Side-chain substitutions in an antibody Fv designed against a glucose-1-phosphate thymidylyltransferase

The target is glucose-1-phosphate thymidylyltransferase from Nitrososphaerota, possibly a single domain of it, with the sequence: MKTGSKIEGPVIIGDNCLIDSETYVGPNTSIGENSKLSKCNVANSIIMSNCVIDCHLNIRDSIISFNSQINSKKSDSESKLFLLGEGTKISL

The starting antibody Fv has the sequence: VH: EVQLVESGGGLVQPGGSLRLSCAASGFTISDYYMHWVRQAPGKGLEWVAGIDLEDGDTYYADSVKGRFTISADTSKNTAYLQMNSLRAEDTAVYYCARGGPDGPNTFDYWGQGTLVTVSS VL: DIQMTQSPSSLSASVGDRVTITCRASQDIVPKLAWYQQKPGKAPKLLISWADELESGVPSRFSGSGSGTDFTLTISSLQPEDFATYYCQQHFSYPYTFGQGTKVEIK

Backbone model:
């Protein structure tokens, strides 16, 4: 099965990143190495290394610091779990 | 050949329940999102519910949240819509749709629809 | 919820005409916009996803454009089988809302 994603530059994507299904990465966005993005829209943002974003979120004008994780809770798709690294500033 | 066949529609009184089925063939539903989209007589299209069968997450329109439940039985390659507390405004043709491979919240194959009429 | 507004609500055209339908979103939906064709008594058929990506088997006379809030479906040379109602649909965030439809009729 092919999962859709799209990248509209200018974008910088580090080594070993996974831009997975339903993901849009828009202009003025950088994504640090070893990060995984799925089901989200990200633009005008800095995503640092080793981040995981795996839920329906529209992220703009944000800094997601190293080793942050943002997921859906499996028992409740309305709730989201945020494990945020120091210095994160998120605009939803 | 990809096919989706809905069943379970009919006439029901307000407050009643129905369960719609969507039998899929030509693909394995566990690899896709599955959706229900409805169309009231003479009206436009309204997305109702979706399920990501990879992780089991479900999504609902506000108009049906708490009353409808989307589910699937992958061993039968079938999706379901359990509709409770039905209202007159739920009267519509209900389509089952597959999420497209390039956009899982686009609808690349549709069934022929099953009519649900909610009337006293 | 993201409201999708189509223009026009209906139009009359002749075979061979160039037809343009617009769709406006109430917020930025990036290019996450799909177009569907529906004939009376039939289920909709997906034509375009991601604003401009034509589905397999859809004739090349169909094209889409736009990003952000303003989107266009174009039929470069209308054929007899193209008389139908067309819907846009955002696939940006749930609920995945549709436009109200545009009916294309024979002149």

Residues are numbered sequentially along each chain, without an antibody numbering scheme. Every structure and binding outcome described here is computed, and none is measured.

The site is largely polar and spans short strands and loops. Heavy-chain D52, D55 and D57 form salt bridges with target K39, as light-chain D52 and E53 do with target K6. Light-chain V30, P31 and W50 gather around target Y24. Heavy-chain P104 and N105, in CDR-H3, meet target E22, while light-chain K32 hydrogen-bonds to that residue's backbone and to target N41. Each round is compared with the baseline, the best design so far.

Round 1 makes heavy-chain N105→A + light-chain D52→T, and predicted affinity is lower. The asparagine hydrogen-bonds to target E22 and the aspartate pairs with target K6. Alanine cannot supply that side-chain bond and threonine has no charge, so either loss could matter, although the variant cannot be placed reliably on the target.

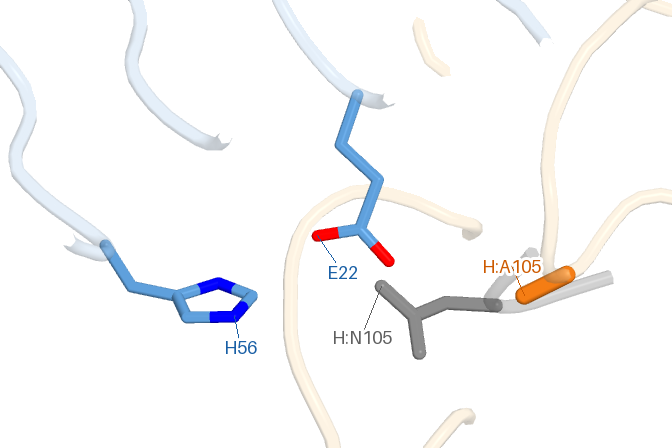
Heavy-chain N105→A beside target E22 and H56, with the old side chain gray, the new one orange and target residues blue. Here and below, any dashes link polar atoms that lie close in one sampled model; the description keeps to bonds found in a majority of the models.

In round 2, light-chain P31→F + K32→T + Y96→T is predicted to impair binding severely. P31 rests against target E8 and Y24, K32 links target E22 and N41, and Y96 only grazes target H56. The new contacts are uncertain, but phenylalanine may crowd the proline's niche, and threonine is probably too short to replace the lysine.

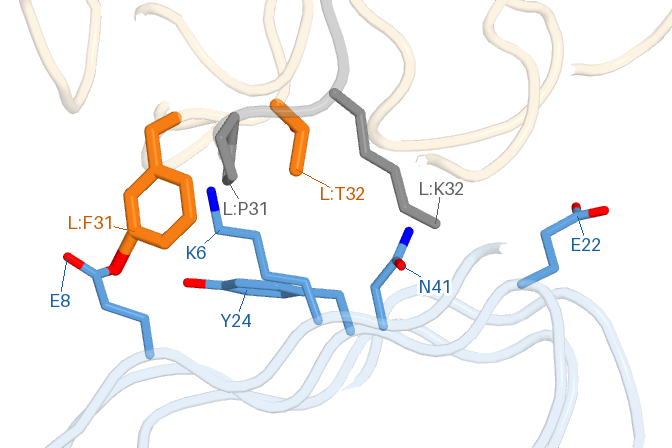
Light-chain P31→F + K32→T with target K6, E8, E22, Y24 and N41.

Heavy-chain Y32→V + P101→A + G103→F, in round 3, gives a poorer predicted binder. Y32 has no lasting target contact, P101 shares a backbone hydrogen bond with target G4, and G103 brushes the same residue. No dependable pose emerges. Replacing both a proline and a glycine could change the shape that CDR-H3 prefers.

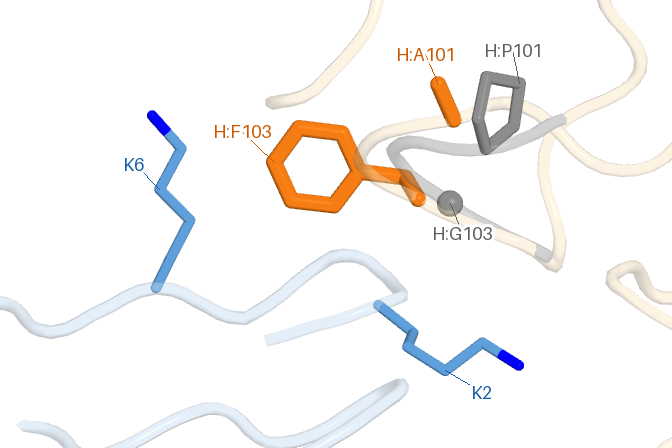
Heavy-chain P101→A + G103→F near target K2 and K6.

Round 4 combines heavy-chain T58→Q + D102→Y + light-chain E53→W, and the predicted effect is negative. Both heavy-chain residues make only marginal contacts in the baseline, whereas the glutamate forms a salt bridge with target K6. Losing that charge is a plausible cause, as in round 1, though the positions of the new side chains are unresolved.

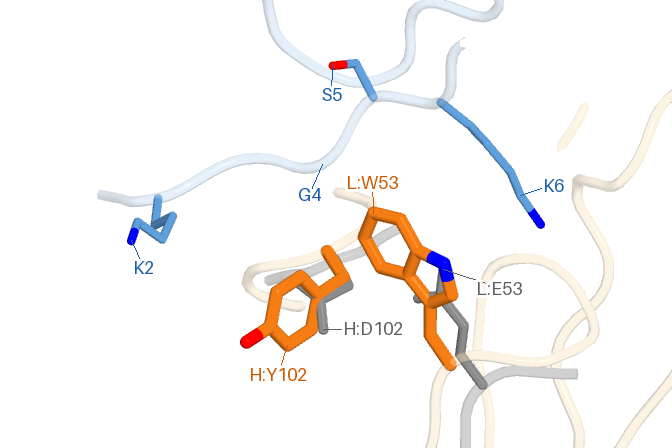
Heavy-chain D102→Y + light-chain E53→W with target K2, G4, S5 and K6.

With heavy-chain D55→E + D102→W + light-chain F92→Y, the round 5 design is expected to be a much weaker binder. Glutamate keeps the charge that pairs with target K39 but lengthens its reach, and tyrosine adds a hydroxyl to a ring lying against target N41 and N58. Tryptophan adds bulk near the target's N-terminus. Without a trustworthy pose, these possible causes cannot be separated.

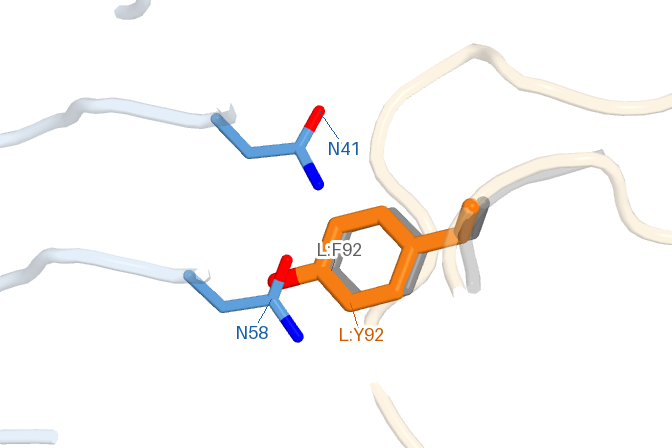
Light-chain F92→Y beside target N41 and N58.

Round 6 introduces heavy-chain D102→Y + light-chain K32→Y + F92→K, and predicted affinity is far lower. Both original light-chain residues engage target N41, the lysine by hydrogen bonding and the phenylalanine by packing. The variant's placement is uncertain, but the result suggests that an amine and an aromatic ring cannot simply trade places here.

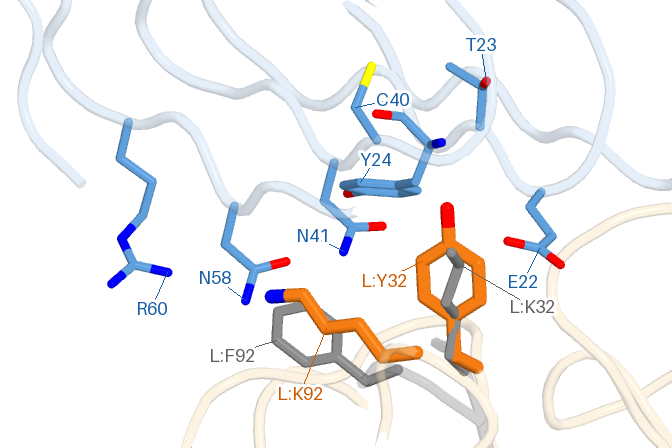
Light-chain K32→Y + F92→K, laid onto the baseline pose, with target E22, Y24, N41 and N58.

In round 7, heavy-chain Y32→W + P101→F + light-chain F92→L is predicted to impair binding. Leucine remains hydrophobic but lacks the flat face that covers target N41 and N58, and replacing the proline may disturb its backbone bond to target G4. Both explanations are tentative, since the modelled complex is unreliable.

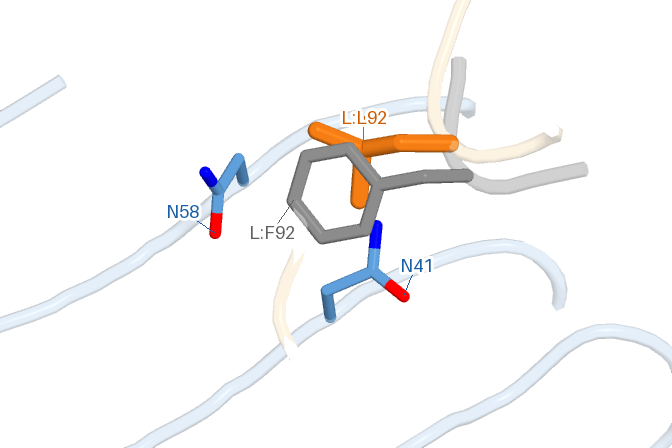
Light-chain F92→L with target N41 and N58.

Round 8, heavy-chain D31→W + light-chain Y94→D, yields a poorer predicted binder. D31 has no persistent partner, whereas Y94 lies against target H56. A short carboxylate would probably replace that aromatic packing poorly, although the new contacts cannot be assigned. The starting design remains the baseline.

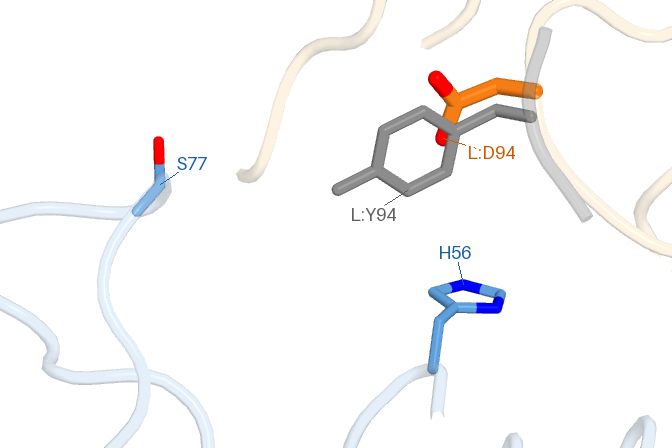
Light-chain Y94→D near target H56 and S77.

Round 9 makes heavy-chain P101→D + P104→L + N105→L, and predicted affinity is higher. D101 gives up the backbone bond to target G4 and retains only glancing contacts. Both leucines, however, lie against target E22 and hydrogen-bond to it through their backbones, and L104 also reaches target S21. Unlike proline, leucine has a backbone NH to donate, which may help the loop hold the glutamate. Elsewhere, heavy-chain D108 gains a salt bridge with target K2, while heavy-chain D57 loses its bridge to target K39. All three substitutions enter the baseline.

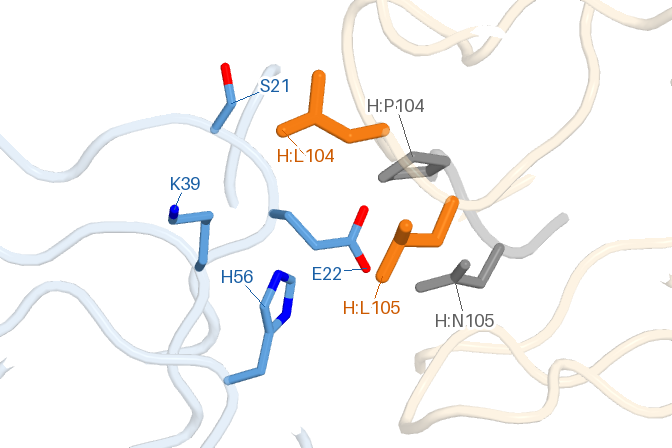
Heavy-chain P104→L + N105→L with target S21, E22, K39 and H56.

For light-chain W50→Y + E53→V, in round 10, the predicted effect is strongly negative. W50 spreads across target S5, K6, E22 and Y24, while E53 hydrogen-bonds to target T3 and pairs with target K6. The variant has no convincing pose, but a smaller ring and an uncharged valine would presumably erode both packing and charge pairing around that lysine.

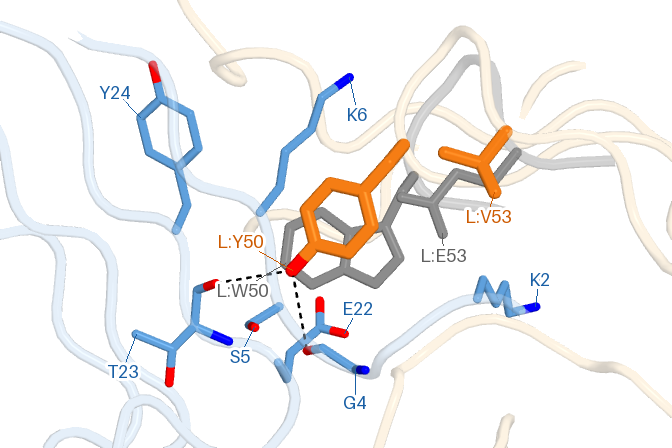
Light-chain W50→Y + E53→V with target residues including S5, K6, E22 and Y24.

In round 11, heavy-chain D102→N + G103→S + light-chain Y94→M is predicted to improve binding. Serine hydrogen-bonds to target E22, which glycine only skimmed. Position 102 trades packing against target K2 and T3, and a backbone bond to target E22, for a backbone bond to target G4. Methionine lightly touches target H56, where the tyrosine no longer had a stable contact. The serine's bond may contribute, although heavy-chain L105 loses its own bond to the same glutamate. The set is carried forward.

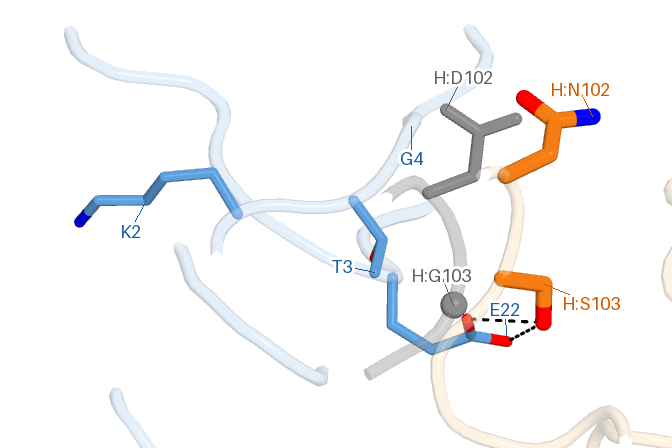
Heavy-chain D102→N + G103→S beside target K2, T3, G4 and E22.

Round 12 brings heavy-chain L53→P + G100→D + light-chain Y96→L, and the design is expected to be a much stronger binder. Where glycine merely brushed target T3, D100 forms a salt bridge with target K2. Neither the proline nor the new leucine holds a target contact. The pose shifts, however: heavy-chain D57 pairs with target K73 and heavy-chain Y59 settles against target S75, while heavy-chain D55 loses its bridge to target K39. The gain may owe much to this repositioning, which cannot be traced to one substitution. This design becomes the baseline.

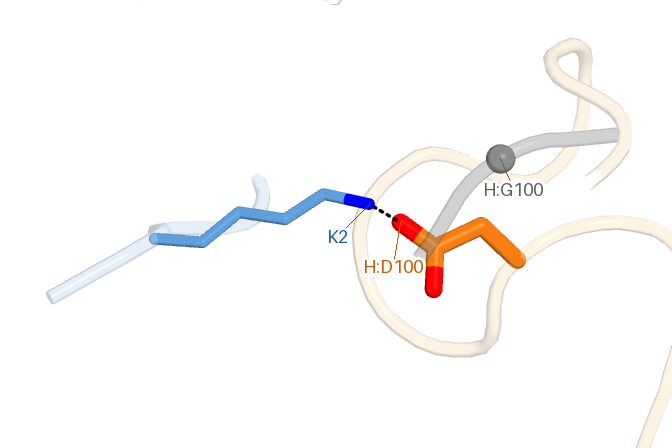
Heavy-chain G100→D with target K2.

Heavy-chain Y33→M + L105→I + light-chain H91→R, in round 13, gives a far poorer predicted binder. Y33 hydrogen-bonds to target H56, and L105 lies against target E22 and H56, but neither replacement keeps a steady contact. Arginine turns the histidine's hydrogen bond with target E22 into a salt bridge, yet the pose moves and heavy-chain D52 and D57 lose their bridges to target K39 and K73. The new ion pair apparently cannot offset these losses.

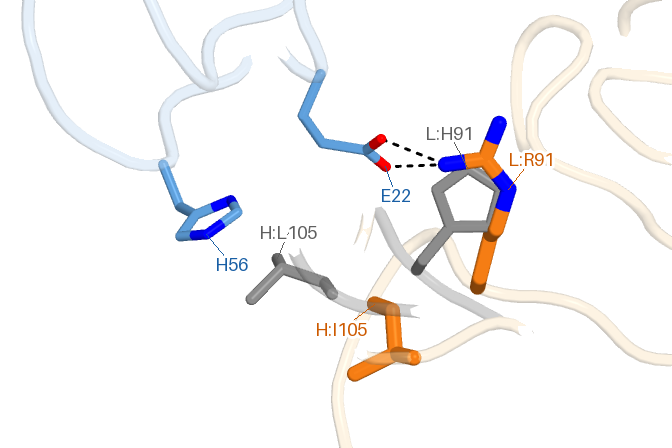
Heavy-chain L105→I + light-chain H91→R beside target E22 and H56.

Round 14 makes heavy-chain Y32→G + D108→A, and the predicted effect is positive. Neither position steadily contacts the target before or after, so local contacts do not explain the result. Elsewhere, light-chain S93 gains hydrogen bonds to target S75 and the backbone of target S77, which suggests an indirect adjustment. The bridge between heavy-chain D100 and target K2 disappears and thus seems dispensable. Both substitutions are kept.

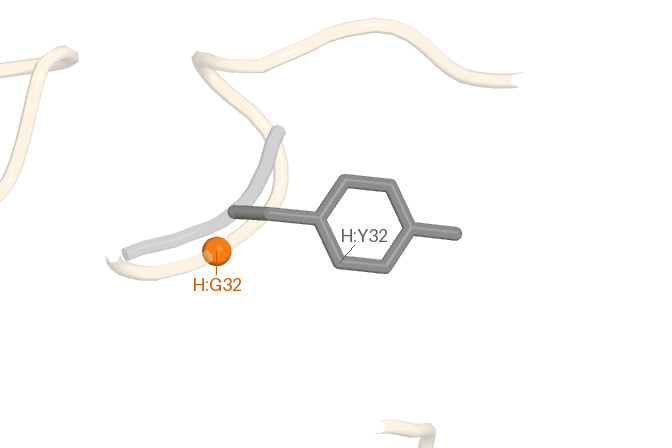
Heavy-chain Y32→G, with no target residue near enough to be drawn.

In round 15, heavy-chain D101→Y + light-chain K32→L leaves predicted affinity far lower. Tyrosine gains packing against target T3 and a backbone bond to target G4, both of which aspartate scarcely touched. Leucine, however, only grazes target N41, forfeiting the lysine's hydrogen bonds and its salt bridge with target E22. The pose shifts, and heavy-chain D52 and S103 lose their bonds to target K39 and E22, respectively. Together with rounds 2 and 6, this implicates the lysine, though it is never replaced alone. The baseline stands.

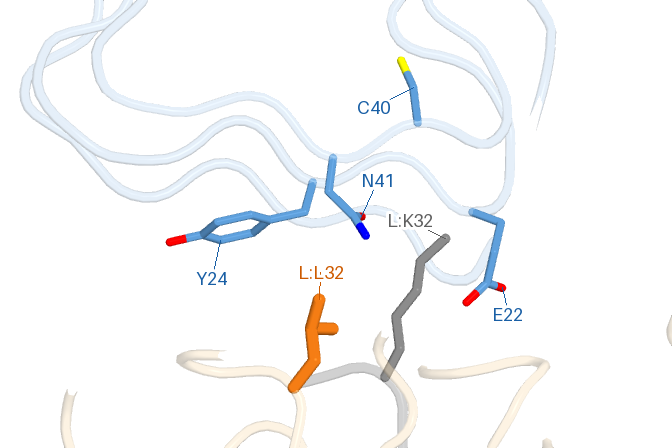
Light-chain K32→L with target E22, Y24, C40 and N41.

The best design is that of round 14, which also carries the substitutions of rounds 9, 11 and 12. It has a confidently modelled interface and much higher predicted affinity than the start. Its sequence is: VH: EVQLVESGGGLVQPGGSLRLSCAASGFTISDGYMHWVRQAPGKGLEWVAGIDPEDGDTYYADSVKGRFTISADTSKNTAYLQMNSLRAEDTAVYYCARGDDNSLLTFAYWGQGTLVTVSS VL: DIQMTQSPSSLSASVGDRVTITCRASQDIVPKLAWYQQKPGKAPKLLISWADELESGVPSRFSGSGSGTDFTLTISSLQPEDFATYYCQQHFSMPLTFGQGTKVEIK

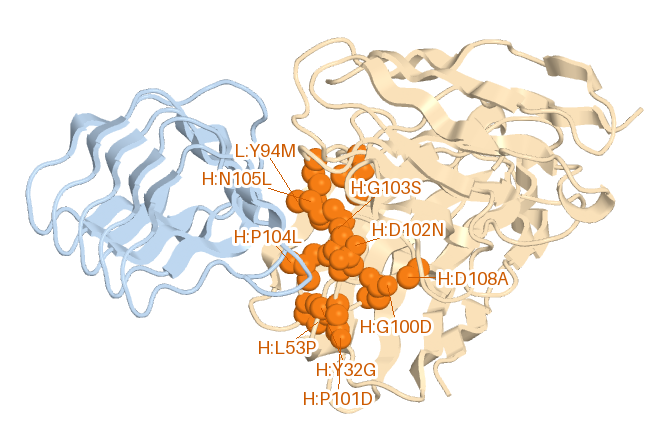
The whole final complex, with the target pale blue, the binder pale orange and side chains that differ from the start as orange spheres.

The predictions favor a binder that surrounds target E22 with hydrogen-bond donors and packing: light-chain K32 and H91, a small polar heavy-chain S103, and leucines at heavy-chain 104 and 105. They favor carboxylates opposite the target's lysines, with light-chain D52 and E53 facing K6, heavy-chain D52 facing K39 and heavy-chain D57 facing K73. Aromatic rings cover much of the rest, with light-chain W50 on target K6 and Y24, light-chain F92 on target N41 and N58, and heavy-chain Y33 and Y59 on target H56. Light-chain S93 and M94 extend the interface along the target loop around S75.

Because substitutions always come in groups, preferences at single positions remain inferences. The predictions nevertheless argue against replacing light-chain K32, W50 or F92, neutralizing the acids beside target K6, or placing large aromatic residues at heavy-chain 101 to 103. They favor keeping those light-chain anchors while adjusting CDR-H3 and positions with little direct contact that may influence how the Fv sits.